Client: The target ends in its only tryptophan, on a tail that forms part of the binding site. It is a bacterial RNA-binding S4 domain-containing protein, and the binder is an antibody Fv.

Target: MIRLGQFLKFANLAETGGMARELIAEGAVSVNGEKETRRGRQLHPGDVVTVRSGDQQVTETVDLSGEIDVPW

Starting binder: VH: QVQLQQSGPRLVRPSQTLSLTCAISGDSISNRILAWSWIRQSPSRGLEWLGRTFYRRSWLNDYAVSVKSRITVNPDTSRNQFTLQLNSVTPEDTALYYCARSYSFLDHFDIWGQGTLVTVSS VL: QSALTQPASVSGSPGQSITISCTGTSSDVGDLDEVSWYQQHPDKAPKVLLYEVSDRPSGVSSRFSGSKSGNTASLTISGLQAEDQADYHCSSDAINEPTVFGGGTKLTVL

Predicted complex (target, then binder):
């Protein structure tokens, strides 16, 4: 499965690994509506990840199906 | 078997543009989970990541702060290759240049090109 | 120097274990949670040995292991062999760039 920090990079919710680390540590990230502070939280297909930045938020669903083989 | 094959001129004059090409075999440049980078190496600065291109719904780029004003990395999907252009070079850009592959969500490089030594001098 | 500091050189004798350190010097690299290590022989491209601190790609000998403590990551080479003589580079994810490299360490096998 993909870990939360990896997913933030994969889904382009964080530009870098350091940015992903900072977003998670400051509590800007929720998984399925609940705040998550563990960078290593394992995600499964269907999990919903939300990132808040100021007054804005972006939500992405974990979807690893399709045309591309994933390494994990 | 994935291979990265580099090509381009070895000598570039100051103020000109350094251009290199990295051809990909055994993989697709449009693979959504991969990213394609340029990295250079010199005795004084060691290894330096310069920039990358990758496909996520559209083509995206990231560039190192130190070269961001001068660098362009372009994919060429029809030839399955990507290029480096570094404008306004100086002798400090003399280095061994590598192209390299990574997963776009991991930060390590698992496939490297053979390297191209580029000398910038008049 | 870069945001990652490595010793310039280390040495060891065949059969010994040696450790190469990689220390983060700024908040840009944080606690080094995603450090990678590369081996580079003369005139060759770097080859990844470890990623995510301690994960080994397929085909890399278990003599190479990684760890971290605080803001310092370590590469340990056990059962040192003559062919381990090479340059070793660490890298980390960062806030301002996807990847930054340390300055490199030359390992001499005596």
């Amino acid at each position: 499965m993909i870990r939360l920090g990896q997913f933030l990079k994969f889904a382009n919710l964080a530009e870098t690994g350091g940015m992903a680390r900072e977003l998670i540590a400051e509590g800007a990230v929720s998984v399925n509506g609940e705040k998550e502070t563990r960078r290593g939280r394992q995600l499964h297909p269907g999990d919903v990840v939300t990132v808040r930045s100021g007054d804005q938020q972006v939500t992405e669903t974990v979807d690893l199906s399709g045309e591309i083989d994933v390494p994990w | 078997q994935v291979q990265l094959q580099q090509s381009g001129p070895r000598l570039v004059r100051p103020s000109q543009t350094l251009s290199l090409t990295c051809a990909i075999s055994g993989d697709s440049i449009s693979n959504r989970i991969l990213a394609w980078s340029w990295i250079r190496q010199s005795p004084s600065r060691g290894l330096e990541w310069l920039g990358r291109t990758f496909y996520r719904r559209s083509w995206l780029n990231d560039y190192a702060v130190s070269v961001k004003s001068r660098i362009t990395v372009n994919p060429d999907t029809s030839r399955n290759q990507f290029t480096l252009q570094l404008n306004s070079v100086t002798p400090e850009d003399t280095a061994l240049y590598y192209c390299a592959r990574s997963y776009s969500f991991l930060d390590h490089f698992d496939i490297w090109g053979q390297g191209t030594l580029v000398t910038v001098s008049s | 120097q870069s945001a990652l500091t490595q010793p310039a050189s280390v040495s060891g004798s065949p059969g010994q274990s040696i450790t190469i350190s990689c220390t983060g010097t700024s908040s840009d690299v944080g606690d080094l949670d995603e450090v990678s290590w590369y081996q580079q022989h003369p005139d060759k491209a770097p080859k990844v040995l470890l990623y995510e601190v301690s994960d080994r790609p397929s085909g890399v000998s278990s003599r190479f292991s990684g760890s971290k403590s605080g803001n310092t990551a370590s590469l340990t080479i056990s059962g040192l062999q003559a062919e381990d003589q090479a340059d070793y580079h660490c890298s980390s994810d960062a806030i301002n760039e996807p990847t930054v490299f340390g300055g490199g360490t030359k390992l001499t096998v005596l």

How do they fit together?

Consultant: Every structure and outcome here reflects a computer model's reading of the interface, with nothing measured at the bench. Binder residues are marked HC or LC, for heavy or light chain, and numbered sequentially along each; unmarked residues are the target's. The heavy chain gathers around Gln6, Lys9 and Phe10 on a helix and reaches Pro71, next to that terminal Trp72. The light chain offers acidic side chains to Arg3, Arg21 and Arg39, and lays its backbone along Thr16 to Gly18.

Client: What does HC Arg57Ser do in CDR-H2?

Consultant: It scores about level with the start, which remains the running best. The arginine forms a salt bridge with Glu60, whereas serine finds no lasting partner. Elsewhere, LC Ser27 gains a backbone hydrogen bond to Arg21, so the bridge may be either dispensable or compensated.

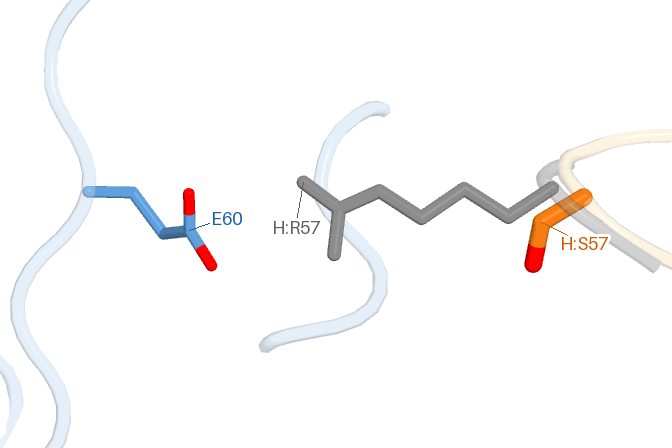
HC Arg57Ser beside Glu60, with the old side chain gray, the new one orange and the target blue. In every panel, a dashed line is a polar contact in that particular model; a bond that most other predictions lack is treated as absent in the text.

Client: And HC Ile33Phe + HC Arg56Phe, in CDR-H1 and CDR-H2?

Consultant: This design ranks better and becomes the running best. HC Ile33 touches only Phe10, while the larger ring also reaches Leu64 and Ile68. At HC position 56, packing against Phe10 and hydrogen bonds to the Lys9 and Phe10 backbone give way to contact with Ala11 and Asn12. Fuller coverage of a hydrophobic patch plausibly helps, but neither mutation can be credited separately.

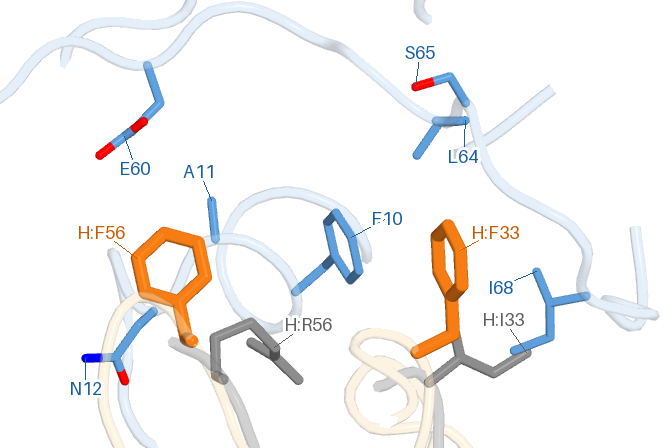
HC Ile33Phe + HC Arg56Phe among Phe10, Ala11, Asn12, Leu64 and Ile68.

Client: How about LC Ile95Asn, in CDR-L3?

Consultant: It scores far below the running best. Isoleucine rests against Gly18 and Glu22 while its backbone hydrogen-bonds to Thr16. With asparagine, the model cannot place the binder reliably, so there are no new contacts to read. My inference is that a polar amide poorly replaces nonpolar packing against this helix.

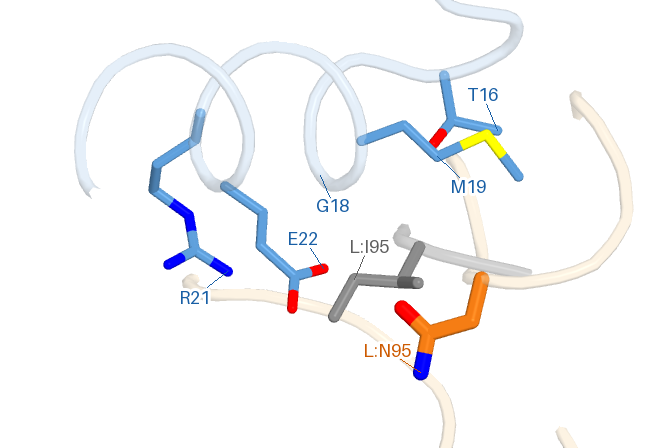
LC Ile95Asn near Thr16, Gly18 and Glu22.

Client: What comes of HC Phe56Met + HC Leu60Tyr, both in CDR-H2?

Consultant: The pair ranks worse and is dropped. Methionine keeps Ala11 but loses Asn12, which the tyrosine now contacts more fully than leucine does. HC Phe33 also loses Ile68, and LC Asp93 its salt bridge with Arg21. Those wider losses may matter, though I can't assign them to either mutation.

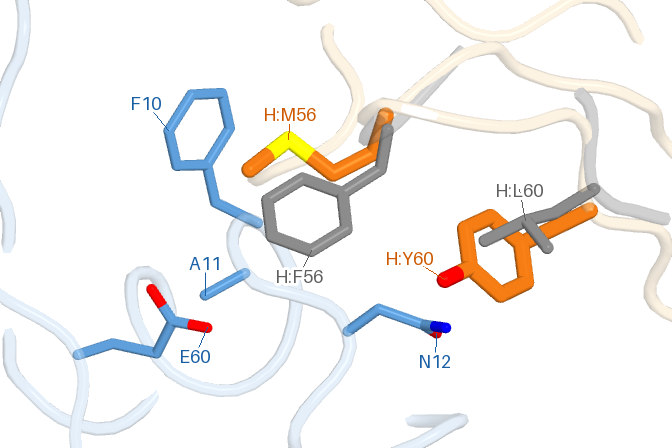
HC Phe56Met + HC Leu60Tyr with Phe10, Ala11, Asn12 and Glu60.

Client: What about LC Ile95Ser?

Consultant: By the model, it is less likely to bind, so isoleucine stays. The drop is smaller than with asparagine, but again no dependable pose emerges. Both polar replacements suggest that hydrophobic bulk against Gly18 and Glu22 helps seat this loop.

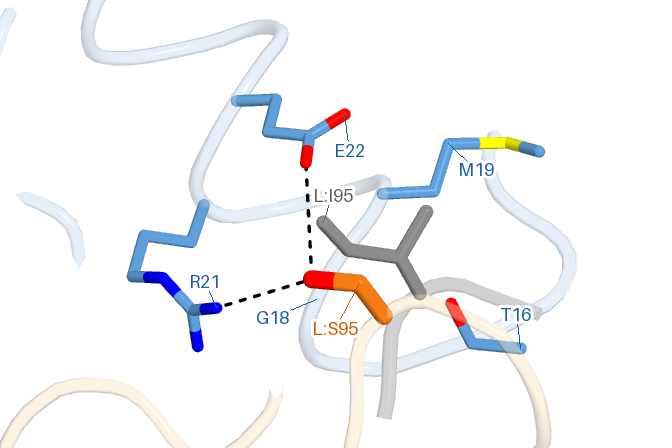
LC Ile95Ser alongside Thr16, Gly18 and Glu22.

Client: How does HC Leu60Ile fare?

Consultant: It is expected to be a stronger binder and is carried forward. Leucine only grazes Asn12, while isoleucine, which branches closer to the backbone, settles against it. HC Phe56 trades Asn12 for Glu60, and HC Phe105 picks up Ile2. Since the two side chains are isomers, shape is the likely explanation.

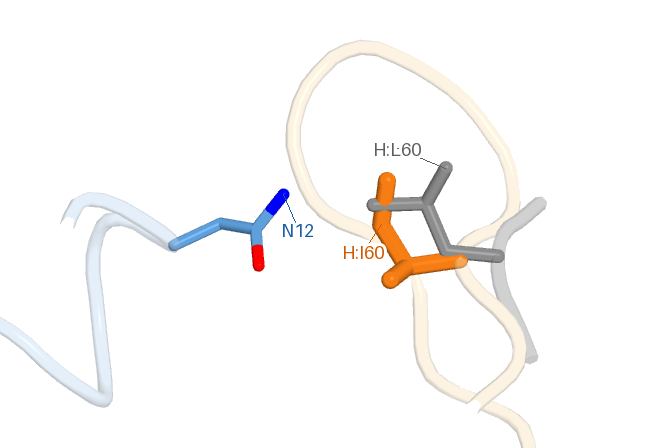
HC Leu60Ile next to Asn12.

Client: And HC Ile60Tyr + LC Glu52Asp, the latter in CDR-L2?

Consultant: That design scores below the running best, and neither mutation is kept. Tyrosine still contacts Asn12, although HC Phe56 loses Glu60. Aspartate preserves the salt bridge with Arg3 but gives up the hydrogen bond to Gln6, perhaps because it is a carbon shorter. Either mutation could be responsible.

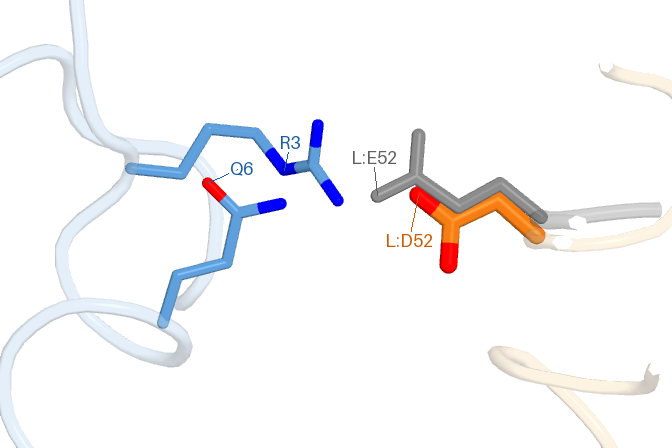
LC Glu52Asp with Arg3 and Gln6.

Client: What happens with LC Glu34Ser, in CDR-L1?

Consultant: A weaker binder is expected, so glutamate stays. Its salt bridge with Arg39 dwindles to a glancing contact from serine, and LC Glu52 loses its hydrogen bond to Gln6. In this setting, a short neutral side chain seems a poorer match for the basic surface.

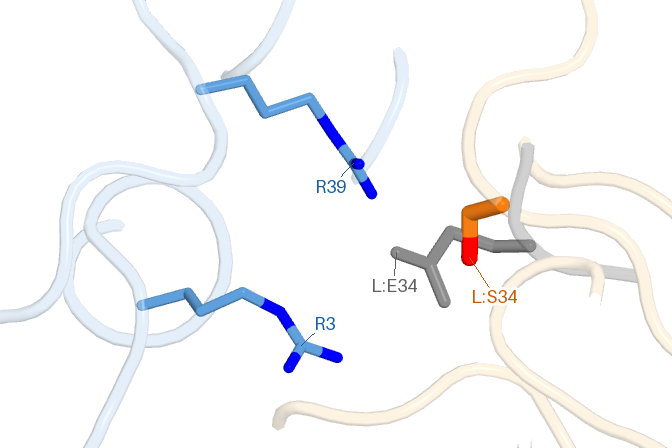
LC Glu34Ser near Arg3 and Arg39.

Client: What of LC Asp93Trp + LC Ala94Leu, in CDR-L3?

Consultant: The model finds it far less likely to bind, and it is set aside. In the running best, LC Asp93 lies against Gly17 and pairs with Arg21, while the LC Ala94 backbone hydrogen-bonds to Thr16 and Gly18. The variant has no trustworthy pose. Glycines allow a close approach, so added bulk may crowd the loop out, but the lost charge could matter too.

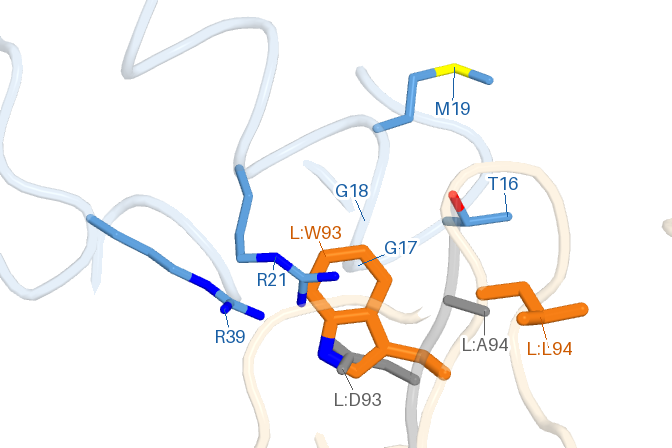
LC Asp93Trp + LC Ala94Leu laid onto the earlier design's pose, by Thr16, Gly17, Gly18 and Arg21.

Client: And HC Phe54Arg, in CDR-H2?

Consultant: It ranks far better and takes over as the running best. Phenylalanine merely brushes Asn12, whereas arginine hydrogen-bonds to the backbone of Lys9 and Phe10. Carbonyls near a helix's end often lack partners, which would suit a long, positively charged donor. HC Arg32 and HC Phe56 also close onto Phe10, and together these gains apparently outweigh losses such as HC Arg52's bond to the Glu15 backbone.

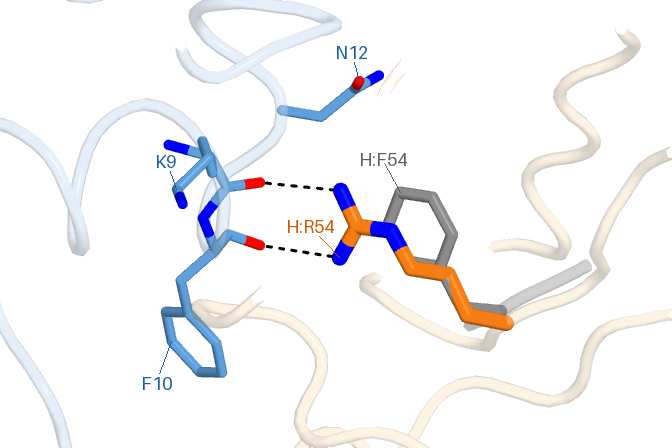
HC Phe54Arg beside Lys9, Phe10 and Asn12.

Client: How does HC Phe105Glu, in CDR-H3, compare?

Consultant: It ranks worse, so the ring is retained. Phenylalanine nestles among Gln6, Phe10, Val70, Pro71 and Trp72, spanning helix and tail. Glutamate keeps Gln6, Trp72 and the backbone hydrogen bond to Lys9, and adds Ile2, but loses Phe10, Val70 and Pro71. A carboxylate probably sits poorly in such nonpolar surroundings.

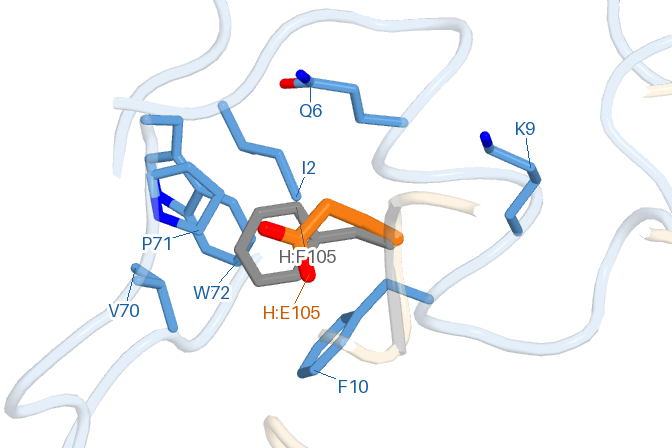
HC Phe105Glu among Ile2, Gln6, Phe10, Val70, Pro71 and Trp72.

Client: What about HC Arg54His?

Consultant: This one scores far below the running best, which keeps its arginine. The bonds to the Lys9 and Phe10 backbone vanish, and histidine makes no stable contact. HC Arg32 also loses its salt bridge with Asp63, and HC Tyr103 its bond to the Asp69 backbone. Like phenylalanine, histidine seems unable to deliver a donor to those carbonyls.

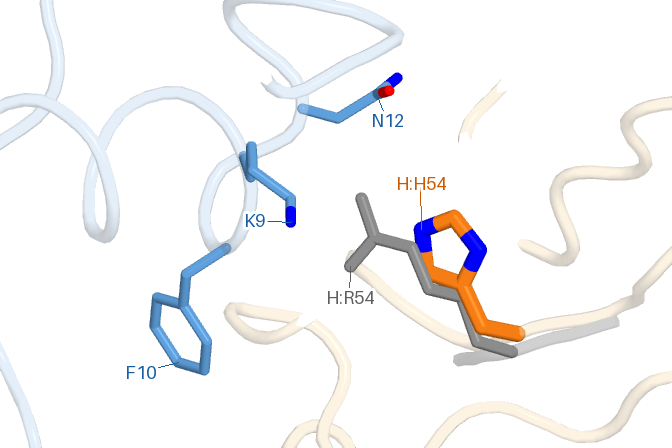
HC Arg54His with Lys9, Phe10 and Asn12.

Client: And the framework mutation LC Tyr51Val?

Consultant: It is expected to be a weaker binder and isn't adopted. Tyrosine only skims Pro71, and valine holds no contact, which hardly explains the result. Further off, the salt bridges from HC Arg32 to Asp63 and LC Asp33 to Arg21 disappear while others form, so the tyrosine may support neighbouring loops indirectly.

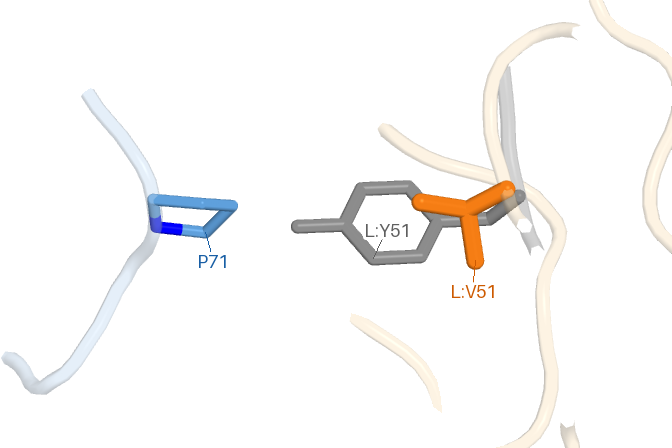
LC Tyr51Val near Pro71.

Client: What does LC Ala94Ser do?

Consultant: The ranking is essentially unchanged, and alanine stays. Serine makes the same hydrogen bonds to Thr16 and Gly18. Because these come from the binder's main chain, either small side chain can apparently serve.

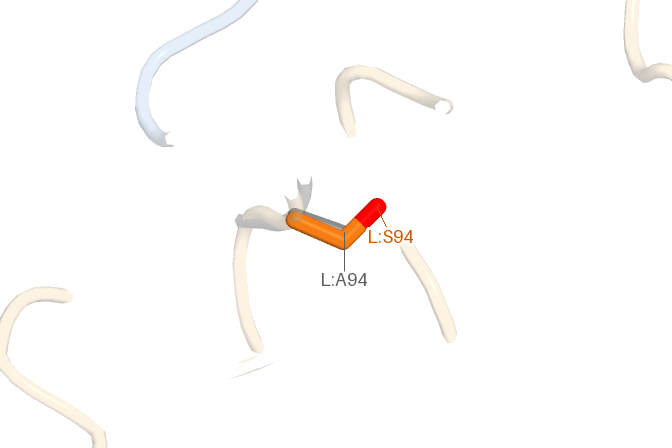
LC Ala94Ser, with no target residue close enough to draw.

Client: How about LC Asp33Glu + LC Glu34Ser, in CDR-L1?

Consultant: It scores on a par with the running best, which stands. LC Glu33 still leans on Arg21 but lacks aspartate's salt bridge. Serine gives up Arg39 for a faint touch of Arg21, and LC Glu52 loses its bond to Gln6. The contacts don't explain the tie. Since LC Glu34Ser alone ranks worse in an earlier background, either LC Glu33 or HC Arg54 may cushion the loss.

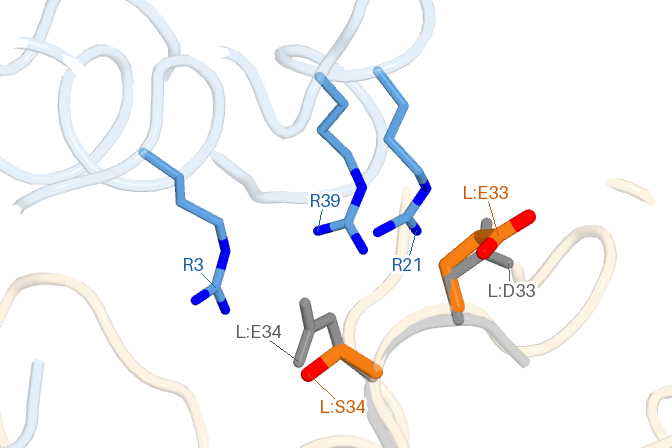
LC Asp33Glu + LC Glu34Ser with Arg3, Arg21 and Arg39.

Client: And LC Glu52Tyr?

Consultant: Binding is less likely, by the model, so it is passed over. Tyrosine keeps the hydrogen bond to Gln6 but loses the salt bridge with Arg3, and nearby light-chain acids rearrange their pairings. Aspartate shows the reverse pattern, suggesting that glutamate has the charge and reach to serve both partners.

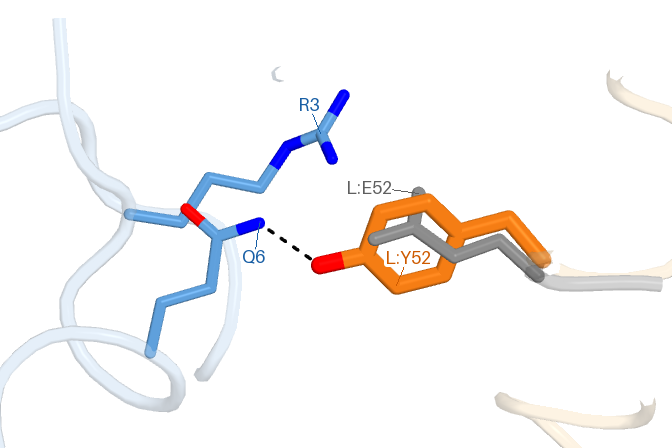
LC Glu52Tyr beside Arg3 and Gln6.

Client: Which design is best overall?

Consultant: The one carrying HC Ile33Phe + HC Phe54Arg + HC Arg56Phe + HC Leu60Ile. It ranks far better than the start, and its interface is predicted with confidence.

Sequence: VH: QVQLQQSGPRLVRPSQTLSLTCAISGDSISNRFLAWSWIRQSPSRGLEWLGRTRYFRSWINDYAVSVKSRITVNPDTSRNQFTLQLNSVTPEDTALYYCARSYSFLDHFDIWGQGTLVTVSS VL: QSALTQPASVSGSPGQSITISCTGTSSDVGDLDEVSWYQQHPDKAPKVLLYEVSDRPSGVSSRFSGSKSGNTASLTISGLQAEDQADYHCSSDAINEPTVFGGGTKLTVL

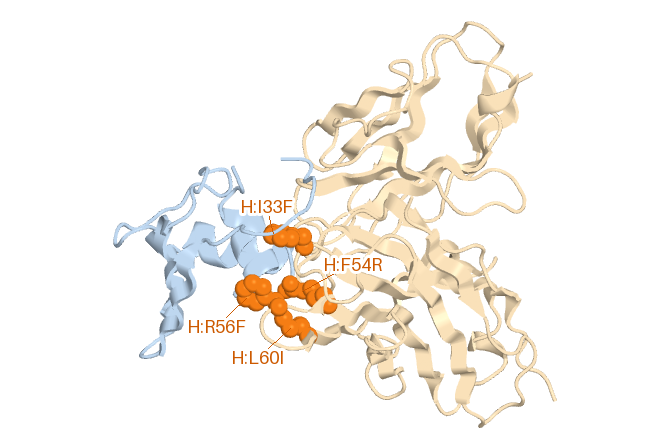
The whole complex, with the target pale blue, the binder pale orange and side chains that differ from the start as orange spheres.

Client: So what does this target want from a binder?

Consultant: On the heavy chain, the predictions favor HC Arg54 donating hydrogen bonds to the Lys9 and Phe10 backbone, and the nonpolar ring of HC Phe105 between helix and tail. They also favor aromatic cover around Phe10 from HC Phe33 and HC Phe56, whose gain is seen only as a pair, and branched HC Ile60 against Asn12.

On the light chain, they favor acids facing the arginines, notably LC Glu52 reaching both Arg3 and Gln6, while the value of LC Glu34 depends on context. CDR-L3 does best with LC Asp93, a small residue at LC position 94 and hydrophobic LC Ile95. Some salt bridges, such as HC Arg57's, appear optional.

The predictions argue against rings at HC position 54, an acid at HC position 105, polar residues at LC position 95, enlarging LC positions 93 and 94 together, and trimming the framework's LC Tyr51.